Biochemist: The target is large ribosomal subunit protein uL1 from Methanoculleus marisnigri.

Target sequence: MVDKTSIQEAVKTALSKAPERKFKESVDITVNLRNIDMSQPKNRIDETIHLPNGFDNVKIAVLGKGDIVTQAKEVNVDLIIGPEEIERLGGEPREARKVAGEYRFFLAETAMMPLVGRYLGVRLGPRGRMPMPVPQGMDIRPIVQRLRSSVKIRTKDKKVFHTKVGTSGMEPEQIAENIDAVLHRVESVLESGTMNIHSVYVKTTMGPAVRVI

Starting nanobody binder: EVQLVESGGGVVQPGRSLRLSCAASGFSFEFRVMHWVRQAPGKGLEWIGNIFPFGYAFYNPSLKSLVTISRDDSTNTLYLQMNSLRAEDTAIYYCARAYEGGGYYYDLDGLASWGKGTLVTVSS

Modelled complex:
């Protein structure tokens, strides 16, 4: 694995080449893989990674009507819906697809799980976004906080994935730590580890790609 | 590479208790739903239960009073505590990792990775 100093230098270069803008840009990486057959589902990557340096408000939805709603409000969860809205979304395919795509993580009261399966399962299941059931009395605040600093990396049938690892306003060291965390996870998941990684590029949204590996 | 390694099996007398462990590596254990499944000799797979990232567990109703599933995310270890063992609990015990977003229920098709299993034999 490339050391953190080399990652940090590539990040600095990418940030220095970015056009000046009034707003923060995302900083993304592209990871190209090799020597792996992605036609086999066991080789595909589907991982949630907690990043050491959070940078955006990952959107989280809570489905329920009891104590979970109170907790969700305390931690400013992005969407809170009850059984009537779940049912309504089941009849609104376009809106249900939008919700399924916009919110990264879903939590639901255990009592809601049959309703979610019935009305939203077709939208959430294929995306890997079926809610985590939450029993009455369980404290969701710690996991909501941890998910706020998490990204999901997925390959499908291709030997490449992209993920956001920071924003242009972050210190290059912080972004480099996030990149290192992603690359370490990729190495750990794949059968041949580092040998399965062909190349890694980092860029800002509008800037040119800079090779890390 | 994803690895799941069960341990703690062996020969145990009826009525005794046993704790199985599953050491996990190569994935984000803290975010995965983890499962225990067993297979008695000559029988099909029987789902024991699962455990979510917060440590909340669901159990096969027929086994709920006999087993407890727990996890330690700091050591990436899944546990199965079994009490009051009987001869019918003789089986190979597997830990399994769900697909992310799948495997919330007793649906064995939602399980992505399996360990090799650890044999528990309950006999006098």
């Amino acid at each position: 694995m490339v050391d953190k100093t080399s990652i940090q230098e590539a990040v600095k270069t990418a940030l220095s080449k970015a056009p000046e803008r009034k707003f923060k840009e995302s900083v993304d990486i592209t990871v190209n893989l090799r020597n792996i057959d992605m036609s086999q589902p066991k080789n595909r990557i589907d991982e949630t990674i907690h990043l050491p340096n959070g940078f955006d408000n990952v959107k989280i939805a809570v489905l329920g009507k009891g104590d979970i709603v109170t907790q969700a409000k305390e931690v400013n969860v992005d969407l809170i819906i009850g059984p009537e809205e779940i049912e309504r979304l089941g009849g609104e395919p376009r809106e249900a697809r939008k919700v399924a795509g916009e919110y990264r993580f879903f939590l639901a009261e255990t009592a809601m799980m049959p309703l979610v399966g019935r009305y939203l399962g077709v939208r959430l299941g294929p995306r890997g976004r079926m809610p985590m059931p939450v029993p009455q009395g369980m404290d969701i605040r710690p996991i909501v906080q941890r998910l706020r600093s998490s990204v999901k990396i997925r390959t499908k049938d291709k030997k490449v994935f992209h993920t956001k690892v920071g924003t242009s306003g972050m210190e290059p060291e912080q972004i480099a730590e996030n990149i290192d965390a992603v690359l370490h996870r990729v190495e750990s998941v794949l059968e041949s580890g580092t040998m399965n990684i062909h190349s890694v590029y980092v860029k800002t949204t509008m800037g040119p790609a800079v090779r890390v590996i | 590479e994803v690895q799941l390694v069960e341990s703690g099996g062996g020969v145990v007398q009826p009525g005794r208790s046993l704790r199985l462990s599953c050491a996990a590596s190569g994935f984000s254990f803290e975010f995965r739903v983890m499962h225990w499944v067993r297979q008695a000799p000559g029988k099909g797979l029987e789902w024991i239960g699962n455990i979510f990232p917060f440590g909340y567990a669901f159990y096969n109703p027929s086994l709920k009073s006999l087993v407890t599933i727990s996890r330690d995310d700091s050591t990436n270890t899944l546990y199965l505590q079994m009490n009051s063992l009987r001869a019918e609990d003789t089986a190979i015990y597997y830990c399994a990792r769900a697909y992310e977003g799948g495997g919330y229920y007793y649906d064995l098709d939602g399980l992505a990775s399996w360990g090799k299993g650890t044999l528990v034999t309950v006999s006098s």

Structural biologist: All structures and binding changes here are computed predictions, with no measurement to confirm them.

Biochemist: Numbering each chain sequentially, the binder's Tyr56 in CDR2 rests against target Met138. In the model, does Y56F tighten or loosen the complex?

Structural biologist: Neither; the modelled complex holds about as well. Phe56 lies against target Thr110, Pro133 and Pro135 instead, while other binder residues lose contacts with target Pro133, Pro142 and Ile143. Gains and losses may cancel. The starting design remains the template, our best so far.

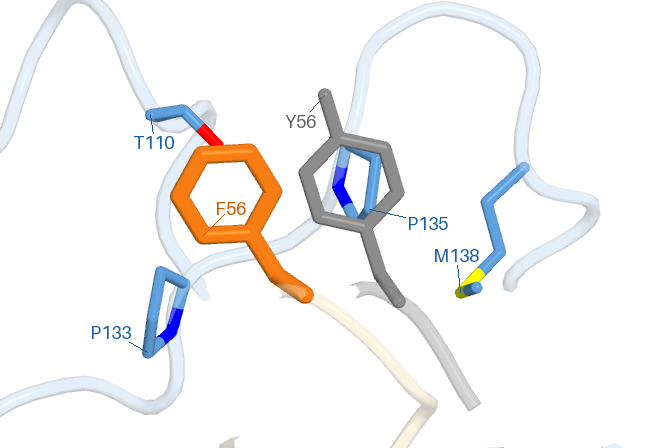
Y56F near target Thr110, Pro133, Pro135 and Met138, with the old side chain gray, the new one orange and target residues blue. Dashes in these pictures mark polar contacts in a single prediction; the discussion ignores those that don't recur across predictions.

Biochemist: Gly26 in CDR1 just grazes target Arg185, Ser188 and Val189. If the G26L candidate were made, would it lose grip?

Structural biologist: Yes, its predicted grip loosens, and no reliable pose emerges. Leucine may crowd that target helix, or the loop may need glycine's flexibility. Gly26 stays.

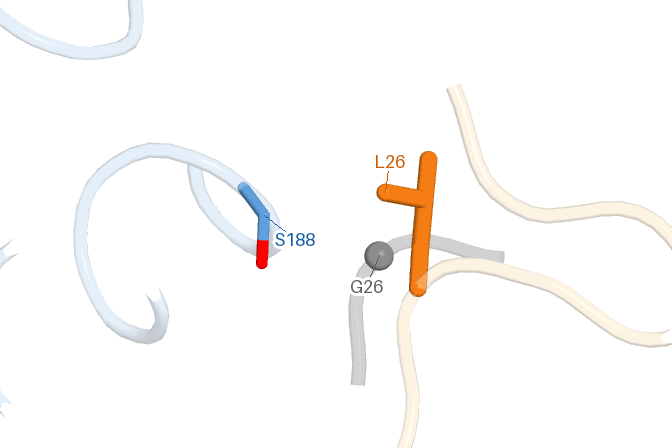
G26L beside target Ser188.

Biochemist: Tyr104 in CDR3 leans on target Met132 and Pro133. Would Y104L be a gain or a loss for binding?

Structural biologist: Neither one, as predicted. Leu104 touches target Thr110 and Pro133, so a smaller hydrophobic side chain seems adequate here. The template keeps tyrosine.

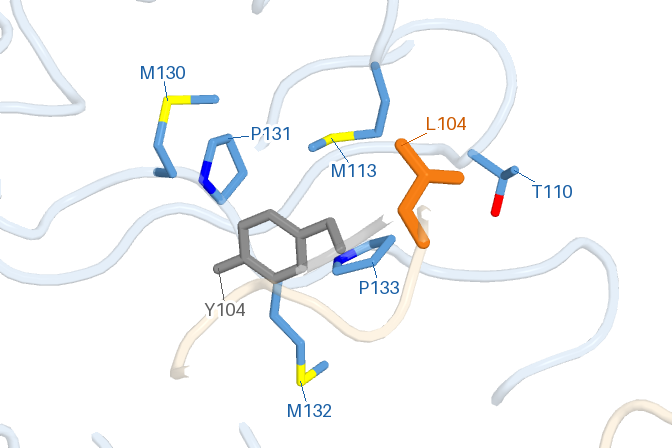
Y104L with target Thr110, Met132, Pro133 and their neighbors.

Biochemist: Pro53 in CDR2 nestles against target Met132 and Ile143. True or false: relative to the template, P53R would favor binding.

Structural biologist: False; it is predicted to disfavor binding strongly, and the candidate cannot be placed with confidence. A long, charged arginine probably suits this hydrophobic patch poorly, and proline may also shape the loop.

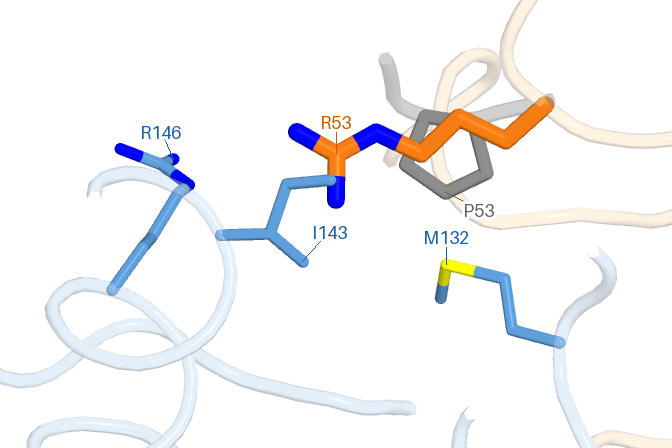
P53R among target Met132, Ile143 and Arg146.

Biochemist: Phe31 in CDR1 sits among target Thr48, His50, Arg146 and Leu147. Any binding penalty from F31Y?

Structural biologist: Yes, a large predicted penalty, with no dependable structure to inspect. Tyrosine adds only a hydroxyl, which suggests a snug site with no room or hydrogen-bond partner for it.

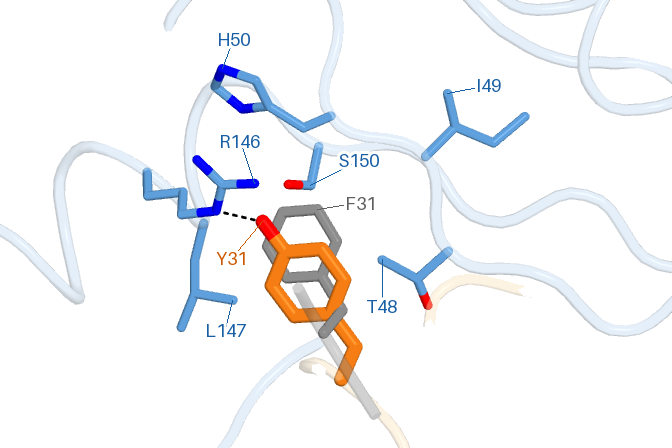
F31Y with target Thr48, His50, Arg146 and Leu147.

Biochemist: Glu100 in CDR3 hydrogen-bonds to the side chain and backbone of target Thr48 and touches Lys152, but lies near the target's likewise negative Asp46. Does E100K tighten or loosen the modelled complex?

Structural biologist: It loosens the modelled complex, leaving the new contacts uncertain. Lysine might complement target Asp46, but repulsion from target Lys152 could outweigh that. The template is still the starting design.

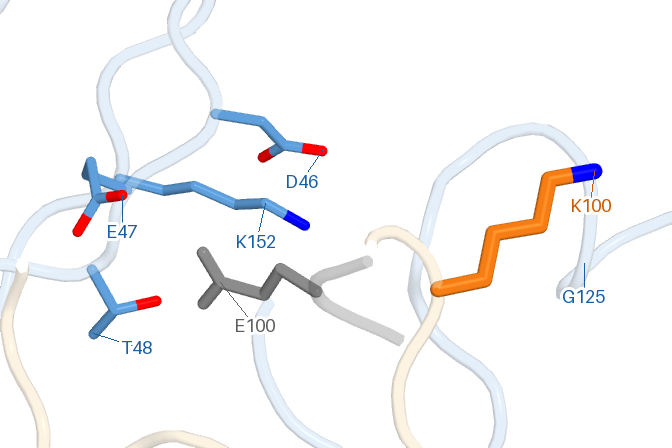
E100K overlaid on the template's pose, near target Asp46, Thr48 and Lys152.

Biochemist: Ser28 in CDR1 hydrogen-bonds with target Glu47, Arg185 and the backbone of Thr48. Would an S28L candidate lose its hold?

Structural biologist: Yes, its hold is expected to weaken sharply, and its placement is unresolved. Leucine has no hydroxyl to sustain that network and is probably too bulky for this polar spot.

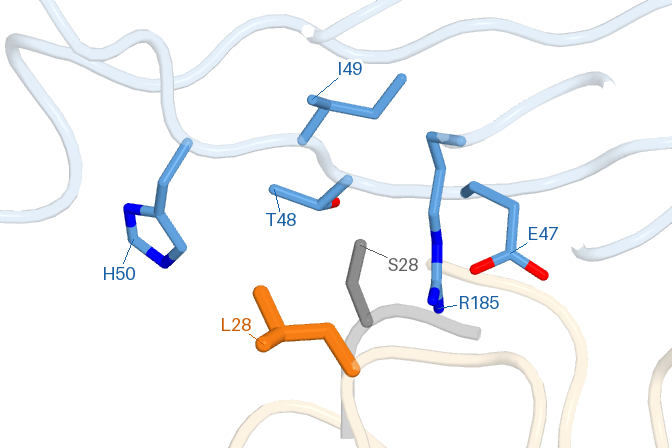
S28L with target Glu47, Thr48 and Arg185.

Biochemist: Back to the binder's Tyr56, against target Met138. Would Y56H be a gain or a loss?

Structural biologist: A predicted gain, and this candidate becomes the template. His56 keeps target Met138 and adds Gly137. Elsewhere, binder Glu1 loses a backbone hydrogen bond to target Leu190, and binder Glu30 stops packing against target Arg146. Since phenylalanine brings no benefit, a smaller, polar ring may fit this target loop better.

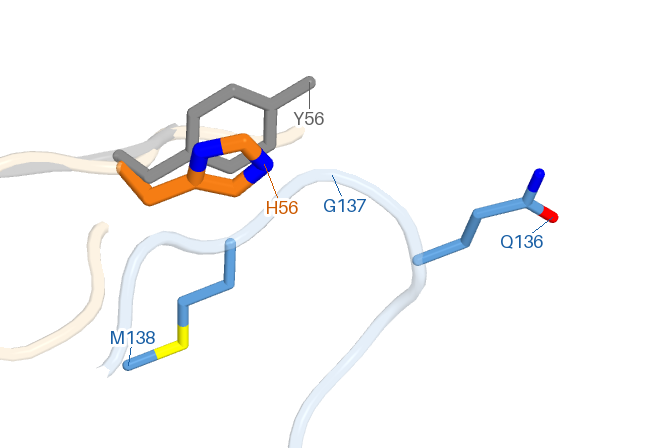
Y56H beside target Gln136, Gly137 and Met138, with the earlier binder overlaid on the candidate's pose.

Biochemist: Arg32 in CDR1 forms a salt bridge with target Glu47 and a hydrogen bond to the backbone of target Asp46. True or false: R32S would favor binding.

Structural biologist: False; it disfavors binding in the prediction. Ser32 makes no lasting target contact, and binder Phe27 loses its backbone hydrogen bond to target Arg185, although binder Tyr105 picks up target Pro135. Serine presumably lacks the reach and charge for this acidic strand. Arg32 stays.

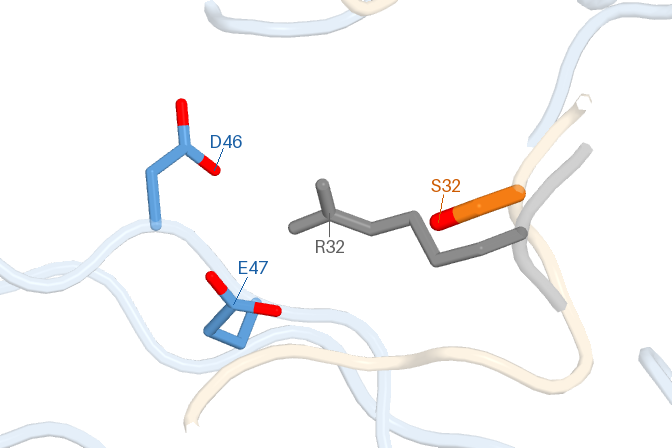
R32S with target Asp46 and Glu47.

Biochemist: In this template, binder Glu100 has a salt bridge to target Lys152 and a hydrogen bond to Thr48, with Asp46 still close. Any penalty from E100Q?

Structural biologist: None predicted, and no bonus either. Gln100 simply rests against target Asp46. Relief from repulsion may offset the lost salt bridge and hydrogen bond. The template keeps glutamate.

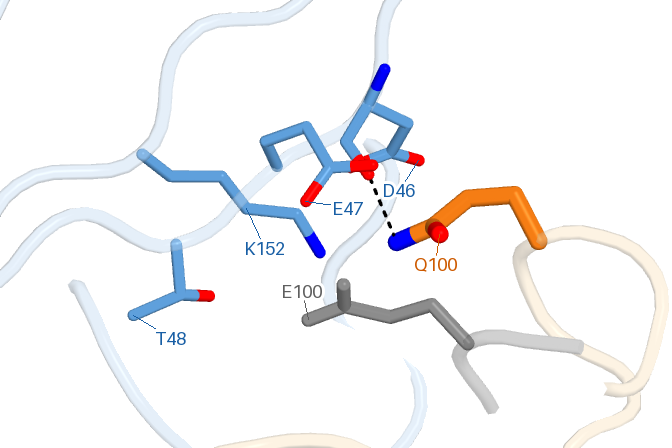
E100Q among target Asp46, Glu47, Thr48 and Lys152.

Biochemist: Take binder Phe31 again, surrounded by target Thr48, His50, Arg146 and Leu147. Does F31S tighten or loosen the complex?

Structural biologist: It greatly loosens the computed complex, with no trustworthy pose. Serine would leave most of the ring's space empty. Together with the tyrosine result, that suggests the site needs both phenylalanine's size and its nonpolar character.

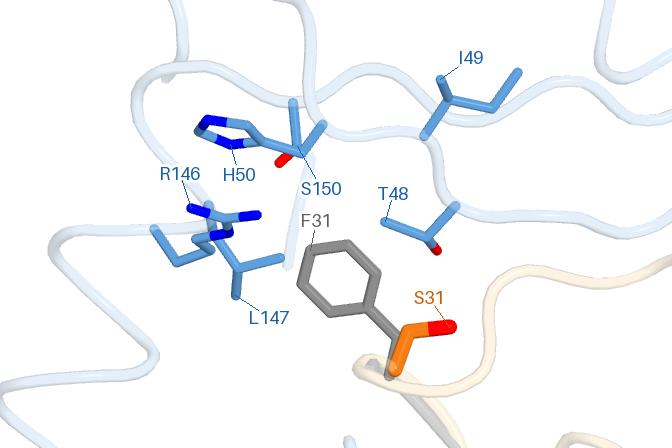
F31S overlaid on the template's pose, with target Thr48, His50, Arg146 and Leu147.

Biochemist: Gly102 and Tyr106 in CDR3 have no consistent contact with the target. Would a candidate with both G102S and Y106G lose grip?

Structural biologist: No, its predicted grip tightens, and both swaps join the template. Neither new residue engages the target steadily, though binder Glu100 now presses against target Asp46. The contacts don't really explain the gain. Loop shape may contribute, but neither swap can be credited alone.

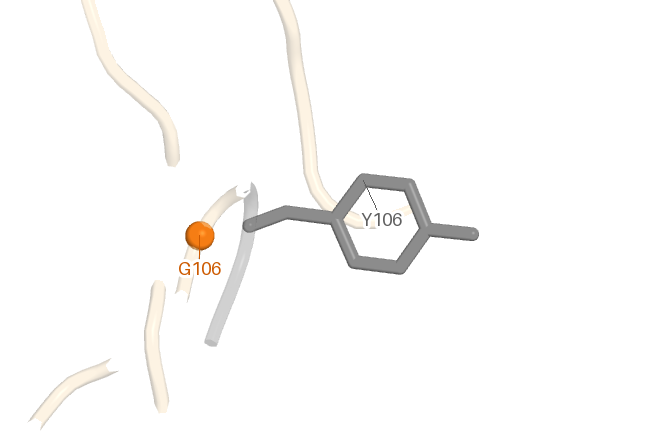
Y106G, with no target residue close enough to be drawn.

Biochemist: Binder Arg32 pairs with target Glu47 and the Asp46 backbone, while binder Glu100 pairs with target Lys152 and touches Asp46. Would R32E with E100Q be a gain or a loss?

Structural biologist: A large predicted loss, without a credible bound arrangement. Glu32 would face two acidic target residues, making it the likelier cause, since E100Q alone is about neutral on the previous template. R32E is not isolated, though. Neither swap is kept.

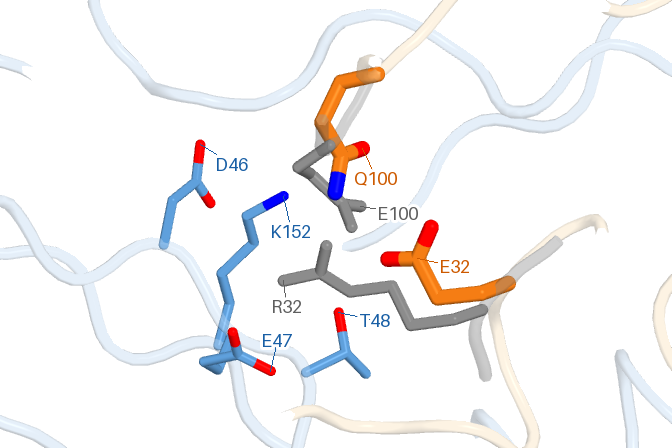
R32E and E100Q with target Asp46, Glu47, Thr48 and Lys152.

Biochemist: Binder Phe31 still occupies its site by target His50 and Leu147, and Phe54 in CDR2 covers target Pro142, Ile143 and Arg146. True or false: F31N with F54W would favor binding.

Structural biologist: False; computed binding is far weaker, and the geometry is too uncertain to read. Asparagine probably sacrifices the ring's packing, in line with the other swaps at position 31. Tryptophan might also crowd the target helix, but its effect can't be separated. The template stands.

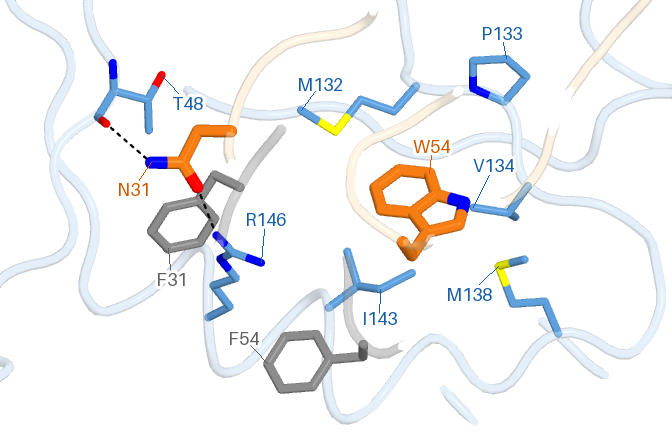
F31N and F54W near target Thr48, Met132, Met138, Ile143 and Arg146.

Biochemist: Phe58 in CDR2 lies against target Pro135. Any binding penalty from F58L?

Structural biologist: None; it's a predicted bonus, and the swap enters the template. Leu58 still meets target Pro135, while binder Tyr104 and Tyr105 lose contact with target Met132 and Pro133, respectively. A smaller hydrophobic group may settle more easily against the loop, though the contacts alone don't show why.

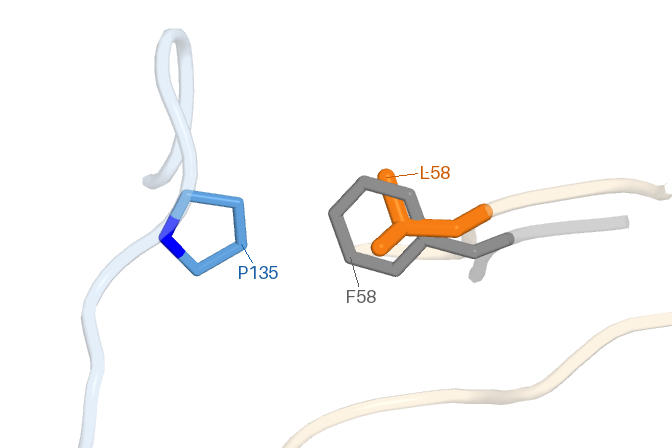
F58L beside target Pro135.

Biochemist: With binder Leu58 now on target Pro135, does L58Y tighten or loosen the complex?

Structural biologist: It loosens the modelled complex by a wide margin. Yet Tyr58 keeps the Pro135 contact and adds a hydrogen bond to the backbone of target Gln136, so the contacts don't account for the loss. Leucine outperforms both aromatic residues, hinting that ring bulk is costly here. Leu58 stays.

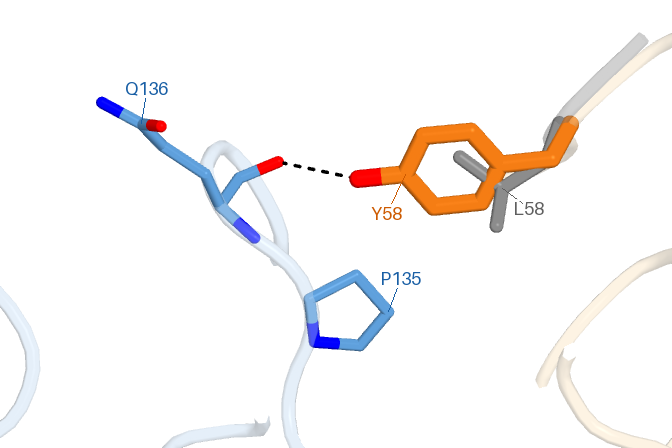
L58Y with target Pro135 and Gln136.

Biochemist: Which design comes out best overall?

Structural biologist: The one carrying Y56H, F58L, G102S and Y106G. It is predicted to bind far better than the start, and its interface is modelled with confidence.

Final sequence: EVQLVESGGGVVQPGRSLRLSCAASGFSFEFRVMHWVRQAPGKGLEWIGNIFPFGHALYNPSLKSLVTISRDDSTNTLYLQMNSLRAEDTAIYYCARAYEGSGYYGDLDGLASWGKGTLVTVSS

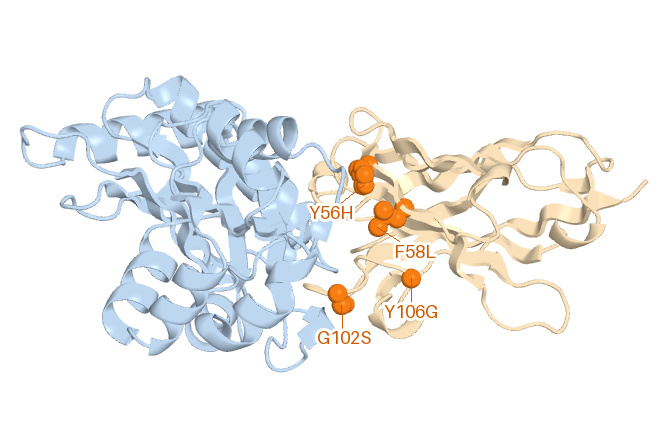
The whole final complex, with the target pale blue, the binder pale orange and side chains that differ from the start as orange spheres.

Biochemist: So what does this target want from a binder?

Structural biologist: The predictions favor a closely matched CDR1. That means a small hydrogen-bonding Ser28 for target Glu47, Thr48 and Arg185, a nonpolar Phe31 between the target's strand and helix, and a positive Arg32 for target Glu47, which binder Arg97 also pairs with.

In CDR2, they favor hydrophobic Pro53 and Phe54 around target Ile143, although Phe54 is never varied alone. Along the target loop from Pro135 to Met138, they prefer moderate size, with histidine at binder position 56 and leucine at 58. In CDR3, Ser102 and Gly106 help as a pair, while glutamine at 100 and leucine at 104 are each tolerated.

On the binder, the predictions argue against leucine's bulk at 26 or 28, polar replacements at 31, losing the positive charge at 32, introducing one at 53 or 100, and aromatic rings at 58, especially tyrosine.